# Fitting a nanobody to a helical site on a Marinifilaceae RNA-binding protein

The site on this Marinifilaceae RNA-binding protein mixes aliphatic side chains with acidic and basic ones. A binder must cover the nonpolar surface without leaving buried charges unpaired. All structures and binding effects described here are computed, and none is measured.

Target sequence, possibly a single domain: MRRSNTKKIDELIRQVLKENNLDGRLKEYELVNSWEKVIGKSVANATTEIYIRNRKLFVKVRSSVIRNELIMIREGLIRALNREAQANIIDDIVVR

Starting nanobody: EVQLVESGGGLVQAGGSLRLSCVASGIEPEHDWMAWYRQPPGNERDWVATIFDEGASYADSVKGRFTVSRDNAKNTLYLQMNSLEPEDTATYYCWDPEEDIWGQGTLVTVSS

This is the structural model for those sequences.
Amino acid sequence: MRRSNTKKIDELIRQVLKENNLDGRLKEYELVNSWEKVIGKSVANATTEIYIRNRKLFVKVRSSVIRNELIMIREGLIRALNREAQANIIDDIVVR
Amino acid sequence: EVQLVESGGGLVQAGGSLRLSCVASGIEPEHDWMAWYRQPPGNERDWVATIFDEGASYADSVKGRFTVSRDNAKNTLYLQMNSLEPEDTATYYCWDPEEDIWGQGTLVTVSS
């Protein structure tokens, strides 16, 4: 009964995280950490800056060809990254 | 080791159609990102189309005439080119940005 319900403890931890706005920060971290998985090792190696601010993902890349491609796939990229994070974390990508 | 091989190029009359293929080998990737570029004679490589996830993007000069698609079962990317114009004459390349691998290209010549 009481000892067999480890899901109750997990739910309480999630509740504490939400009340302290830590769940959102963890999801942002998960999104950024999925960058290489979504975009590939080559593009990840060319990425010099990546962070989330105000629901926007800011990305800086060394290559102008890569930069232009990221702009072309922006909408699909937003969907893929949010899907990996299992939450709607970002609504825009700013490529520089 | 991933390799990209383009095929389907050739000589076609203006107004005609052609379908290019790009076969990826060596890996069964979950690649959602592939692109077509072209290099007209004596010019730099220009972007044509990109497919990513469930969407596609096109250069303004080919919108409405070209369609990119893929057949995951065959690991093949397609470029359907309709209403061809002499300005479409170029060597067409496929690109895998994730692996940073280009094919060797296939020549398309559009005569008037």

Numbering is sequential along each chain rather than by an antibody scheme. Each trial makes replacements in the baseline, the best nanobody so far.

## A35L/T50D/F52P

Binder A35 in CDR1 grazes target E69. In CDR2, T50 hydrogen-bonds to that glutamate, and F52 lies against target I73, G76, L77 and A80. The variant is predicted to be much the weaker binder, and no reliable pose emerges. Aspartate may repel E69, and proline may distort CDR2.

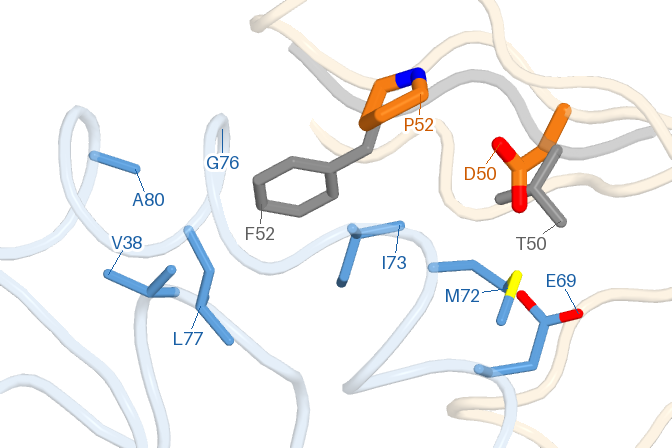
F52P and T50D overlaid on the baseline pose near target E69 and I73, with old side chains gray, new ones orange and target residues blue. Each close-up shows one of several predicted models, with close polar atoms joined by dashes; the text goes by what most predictions agree on, which may be fewer bonds.

## F52Y/D53G/S57D

In CDR2, F52 covers the patch around target I73, D53 pairs with target R83, and S57 hydrogen-bonds to the backbone of target M72. These replacements greatly weaken predicted affinity. The pose is uncertain, though losing the salt bridge may contribute.

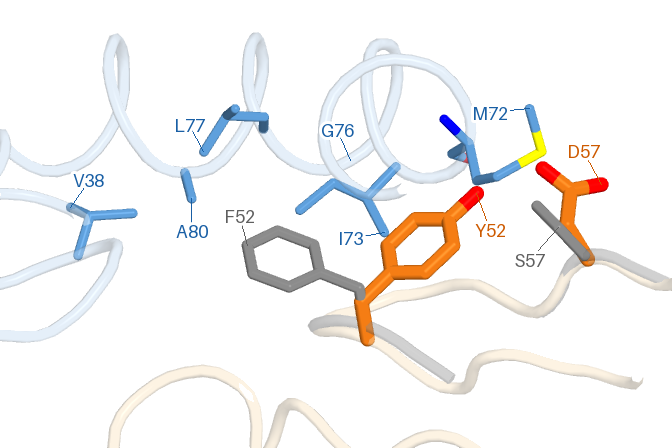
F52Y and S57D overlaid on the baseline pose near target M72, I73 and L77.

## W33L/F52P/P97A

W33 in CDR1 contacts target I39, V43 and I73 and hydrogen-bonds to E69. Binder F52 also meets I73, while P97 in CDR3 grazes target S42 and V43. The variant is modelled as far weaker than the baseline, with no dependable pose. Reduced nonpolar coverage or a distorted CDR2 could be responsible.

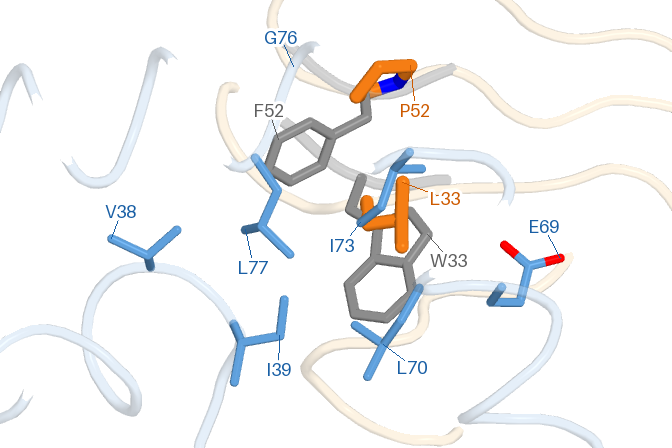
W33L and F52P overlaid on the baseline pose near target I39, E69 and I73.

## T50N/S57G/W95M

Binder T50 and S57 hydrogen-bond to target E69 and M72, respectively, and W95 in CDR3 rests on target V65, I66 and E69. The variant is the weaker binder in the prediction. Its placement is unresolved, so contacts cannot explain the loss.

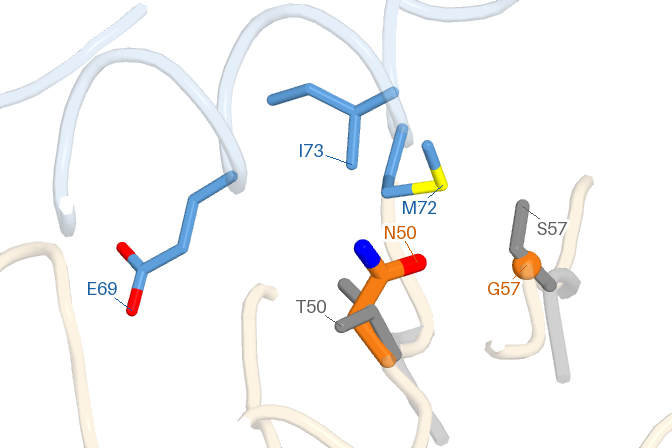
T50N and S57G beside target E69, M72 and I73.

## D32K/W95F/P97R

D32 in CDR1 has no steady contact, binder W95 covers target V65, I66 and E69, and binder P97 brushes target S42 and V43. The combination improves predicted affinity and becomes the baseline.

R97 forms a salt bridge with target E69, hydrogen-bonds to S42 and contacts V43. Binder K32 grazes target V38 and R83, while F95 makes no steady contact. Binder W33 gains target L70, although it and T50 lose their hydrogen bonds to E69. A charged partner plausibly suits E69 better than neutral donors, but no replacement is tested alone.

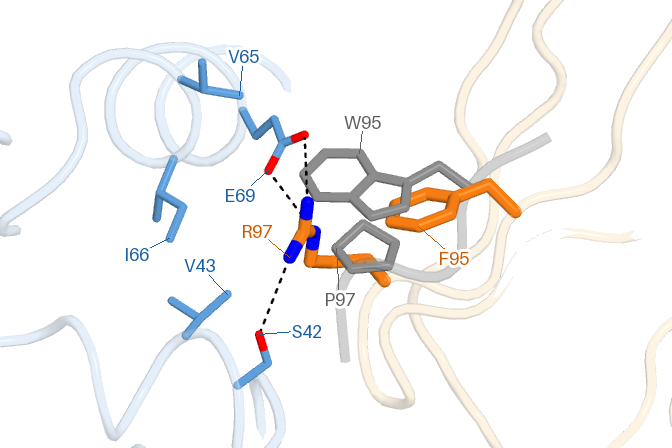
P97R and W95F beside target S42, V43, I66 and E69.

## E54G

E54 in CDR2 has no persistent target contact. The variant is no different from the baseline in predicted binding and is not kept. Glycine makes no contact either, which probably explains the tolerance.

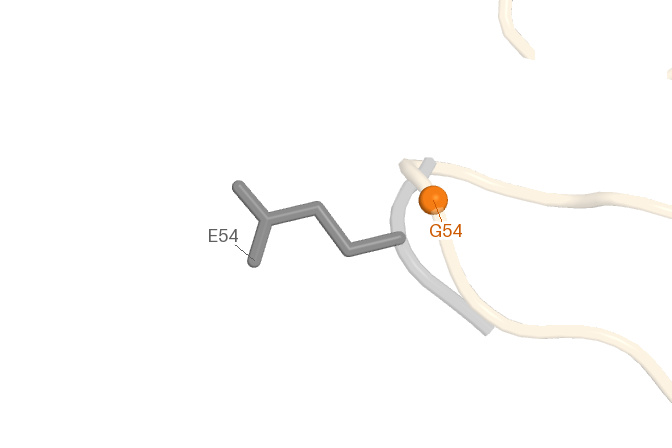
E54G, with no target residue close enough to draw.

## D53H/S57G/D100N

Binder D53 pairs with target R83, while S57 and CDR3 residue D100 lightly touch target M72 and S42, respectively. The variant is predicted to be neither stronger nor weaker, so the baseline stands. H53 contacts target V38 and hydrogen-bonds to its backbone. Binder E54 takes over the R83 salt bridge, perhaps compensating for the lost aspartate.

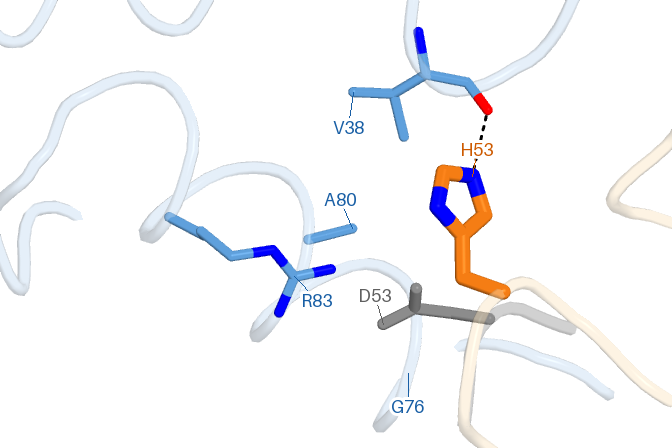
D53H beside target V38, A80 and R83.

## F52V

Binder F52 lies against target I73, G76 and L77. The replacement greatly improves predicted affinity and is carried forward.

Valine contacts target V38 and I39 instead, while binder K32 settles against V38 and binder T50 against I73. The small branched side chain probably lets neighboring residues seat more closely. The gain comes despite binder E98 leaving target G40, and binder D53 losing target R83 and approaching the like charge of E84.

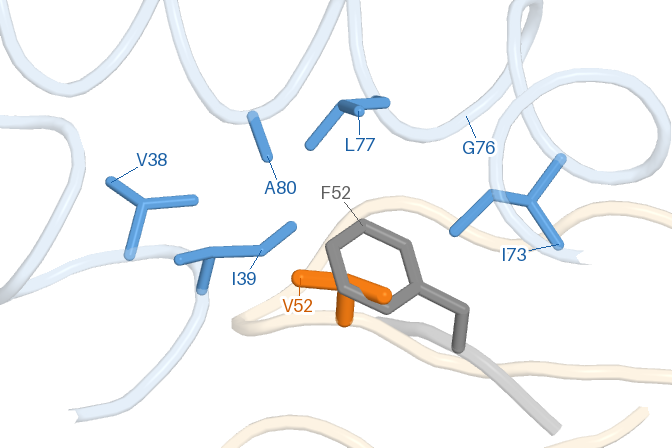
F52V among target V38, I39, I73 and L77.

## V52Y

Binder V52 sits against target V38 and I39. The variant is computed to bind far more weakly than the baseline. Tyrosine hydrogen-bonds to the V38 backbone and reaches target I73, G76 and L77, as phenylalanine does. The pose shifts, binder T50 leaves I73, and target R83 switches from binder E54 to D53. An aromatic ring here appears to prevent the better fit.

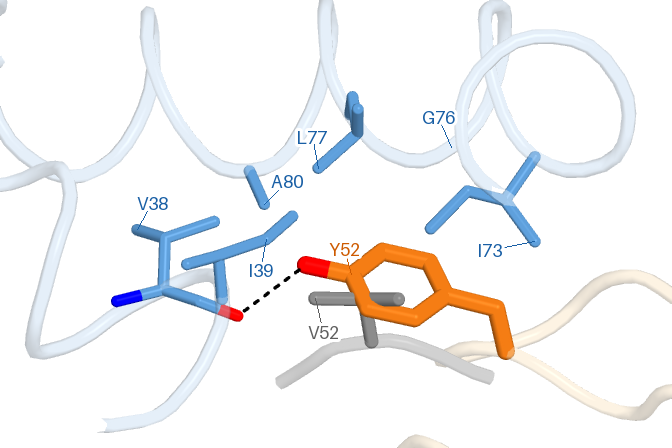
V52Y among target V38, I73, G76 and L77.

## W33Y/S57D/E98M

Binder W33 spans target I39, V43, E69, L70 and I73. Binder S57 now hydrogen-bonds to the target backbone at I73 and G76, and binder E98 does so at K41 and S42. The variant is predicted to be much the weaker binder.

Y33 hydrogen-bonds to E69 but covers only I39 and I73. D57 and M98 lose the backbone bonds, with D57 nearing acidic target E75 and M98 resting on target G40. Lost packing, lost bonds and repulsion may all contribute.

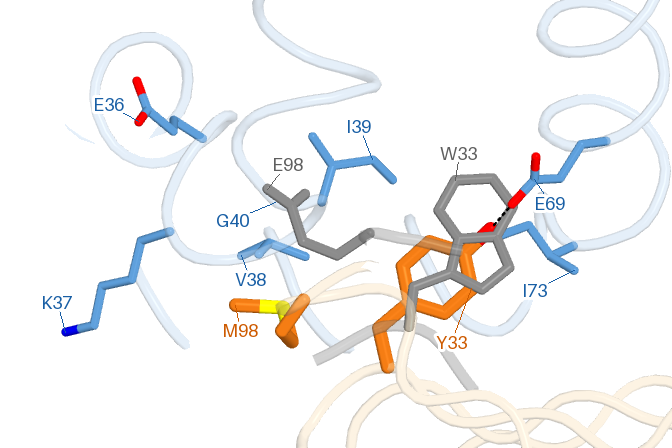
W33Y and E98M beside target I39, G40, E69 and I73.

## G55I/S57D/R97L

G55 in CDR2 skims target G76 and A80, binder S57 bonds to the target backbone, and binder R97 pairs with target E69. Predicted affinity falls sharply, and no reliable pose remains. Leucine cannot balance the charge of E69, which is one possible cause.

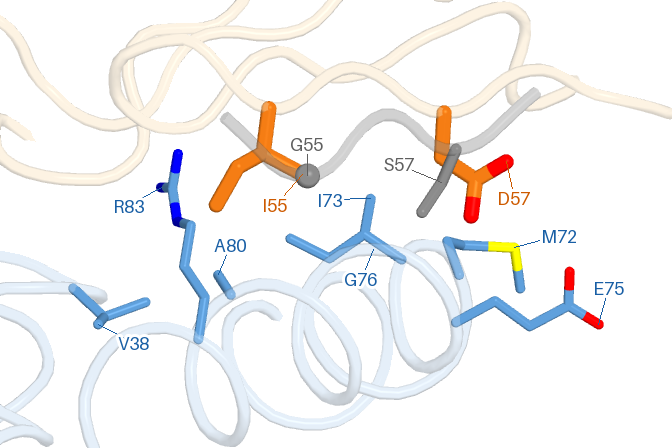
S57D and G55I beside target I73, E75, G76 and A80.

## W33S/E54Y/S57M

Binder W33 covers the nonpolar patch, E54 pairs with target R83, and S57 bonds to target I73 and G76. The variant is modelled as far weaker than the baseline and cannot be placed confidently. Serine presumably leaves the patch exposed, while the other replacements remove a charge and a hydrogen-bond donor.

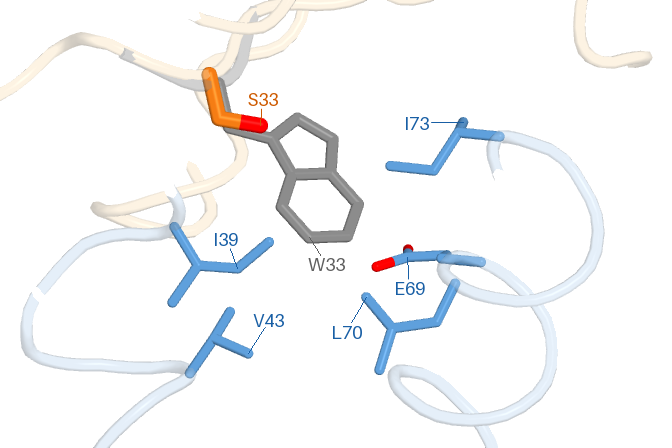
W33S overlaid on the baseline pose near target I39, V43, L70 and I73.

## A56H/S57V/R97N

The backbone of A56 in CDR2 hydrogen-bonds to target R79. Binder S57 engages target I73 and G76, and binder R97 target V43 and E69. The variant is expected to be much the weaker binder, with an uncertain pose. Removing the serine hydroxyl and the arginine charge may cost both loops their polar anchors.

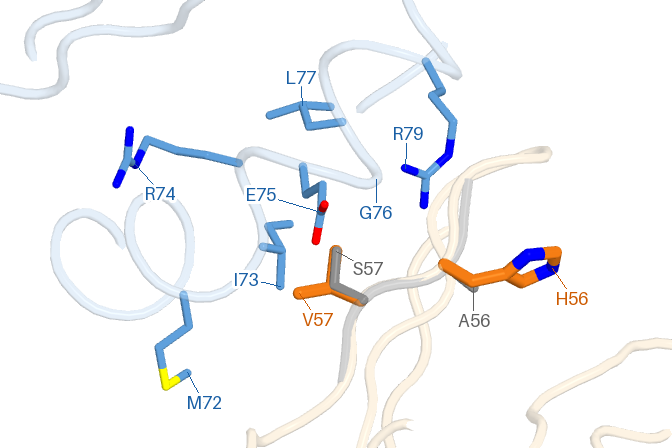
S57V and A56H overlaid on the baseline pose near target I73, G76 and R79.

## G55T

Binder G55 only skims target G76 and A80. The replacement leaves predicted affinity about as it is and is not kept. Threonine contacts G76 and hydrogen-bonds to target R83. Losses elsewhere, including the salt bridge from binder E54 to R83, may offset these gains.

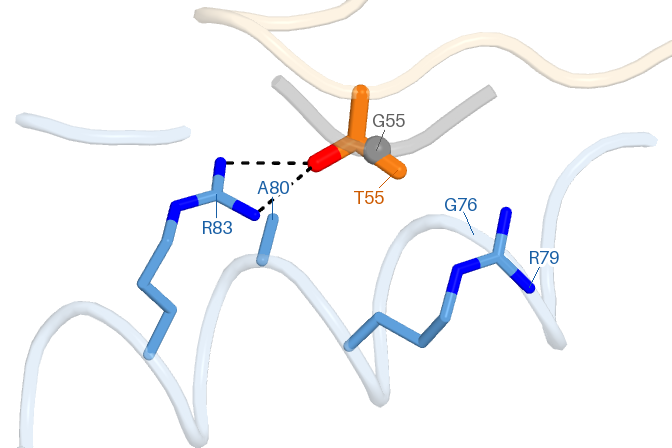
G55T beside target G76, A80 and R83.

## W33F/A56H/E98D

Binder W33 covers the patch around target I39, A56 bonds to target R79, and E98 bonds to target K41 and S42. The variant is predicted to bind far more weakly than the baseline. Without a dependable pose the cause is unclear, though a smaller ring at 33 or crowding at 56 could matter.

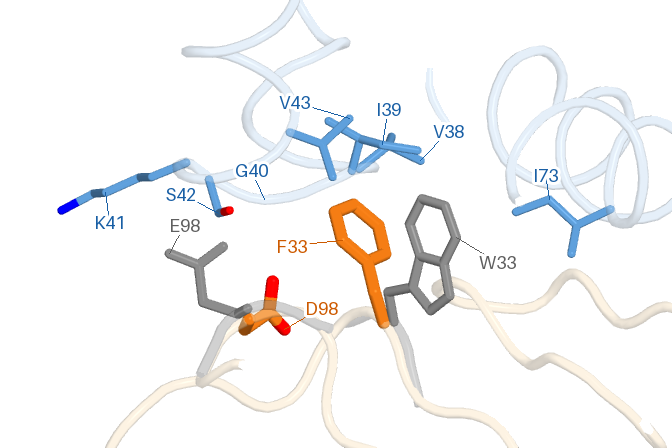
W33F and E98D overlaid on the baseline pose near target I39, K41 and S42.

## G55S

Binder G55 lies at the edge of contact with target G76 and A80. The variant is computed to be neither stronger nor weaker, and glycine stays. Serine hydrogen-bonds to both backbones and to target R83, but binder S57 loses its own backbone bonds, suggesting an even exchange.

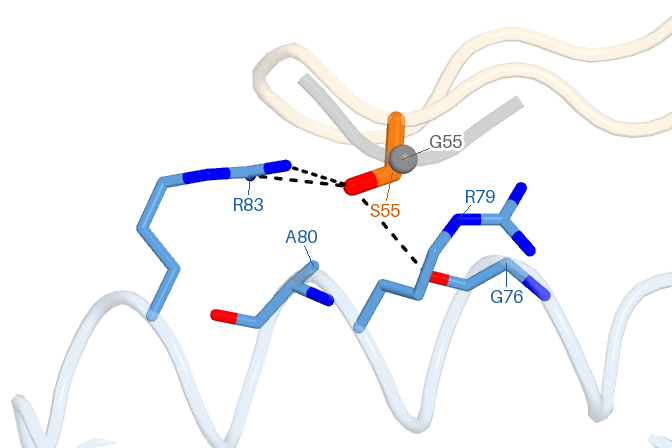
G55S beside target G76, A80 and R83.

## G55V/E98D/D100E

Binder G55 grazes target G76 and A80, E98 bonds to the target backbone at K41 and S42, and binder D100 has no steady partner. Predicted affinity is essentially unchanged, so the baseline stands. V55 rests on G76 and A80, D98 retains the backbone bonds, and E100 hydrogen-bonds to S42. Binder S57 again loses its backbone bonds, possibly cancelling the gains.

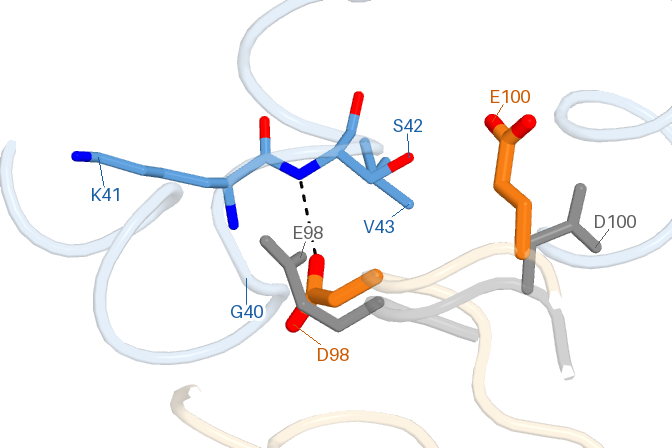
E98D and D100E beside target G40, K41 and S42.

## The design carrying D32K/F52V/W95F/P97R

The best design has a confidently modelled interface and is predicted to bind far more strongly than the starting nanobody.

Final sequence: EVQLVESGGGLVQAGGSLRLSCVASGIEPEHKWMAWYRQPPGNERDWVATIVDEGASYADSVKGRFTVSRDNAKNTLYLQMNSLEPEDTATYYCFDREEDIWGQGTLVTVSS

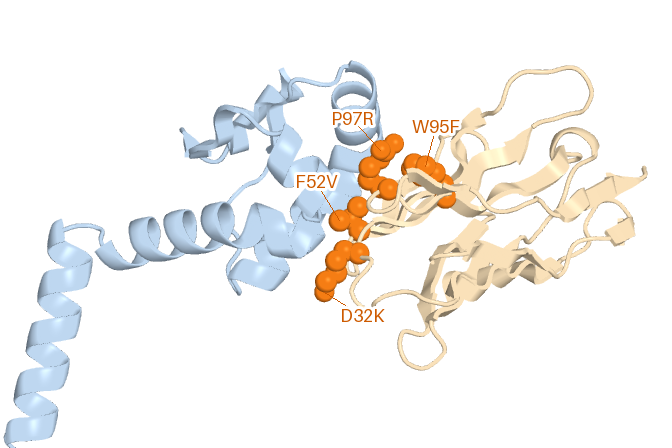
The final complex, with the target pale blue, the binder pale orange and side chains differing from the start as orange spheres.

The predictions favor tryptophan at binder position 33 over target I39, V43, L70 and I73, and a compact valine at 52 against target V38 and I39. Around this core, they favor arginine at 97 for target E69, serine at 57 and an acid at 98 for the target backbone. Binder E54 and framework K63 add salt bridges to target R83 and E75. Among these preferences, only valine at 52 is isolated by single replacements.

The predictions disfavor aromatic rings at 52, and combinations that shrink W33, remove R97 or put an acid at 57 near target E75. Position 55 accepts small side chains, but their added contacts come with losses nearby and no predicted gain.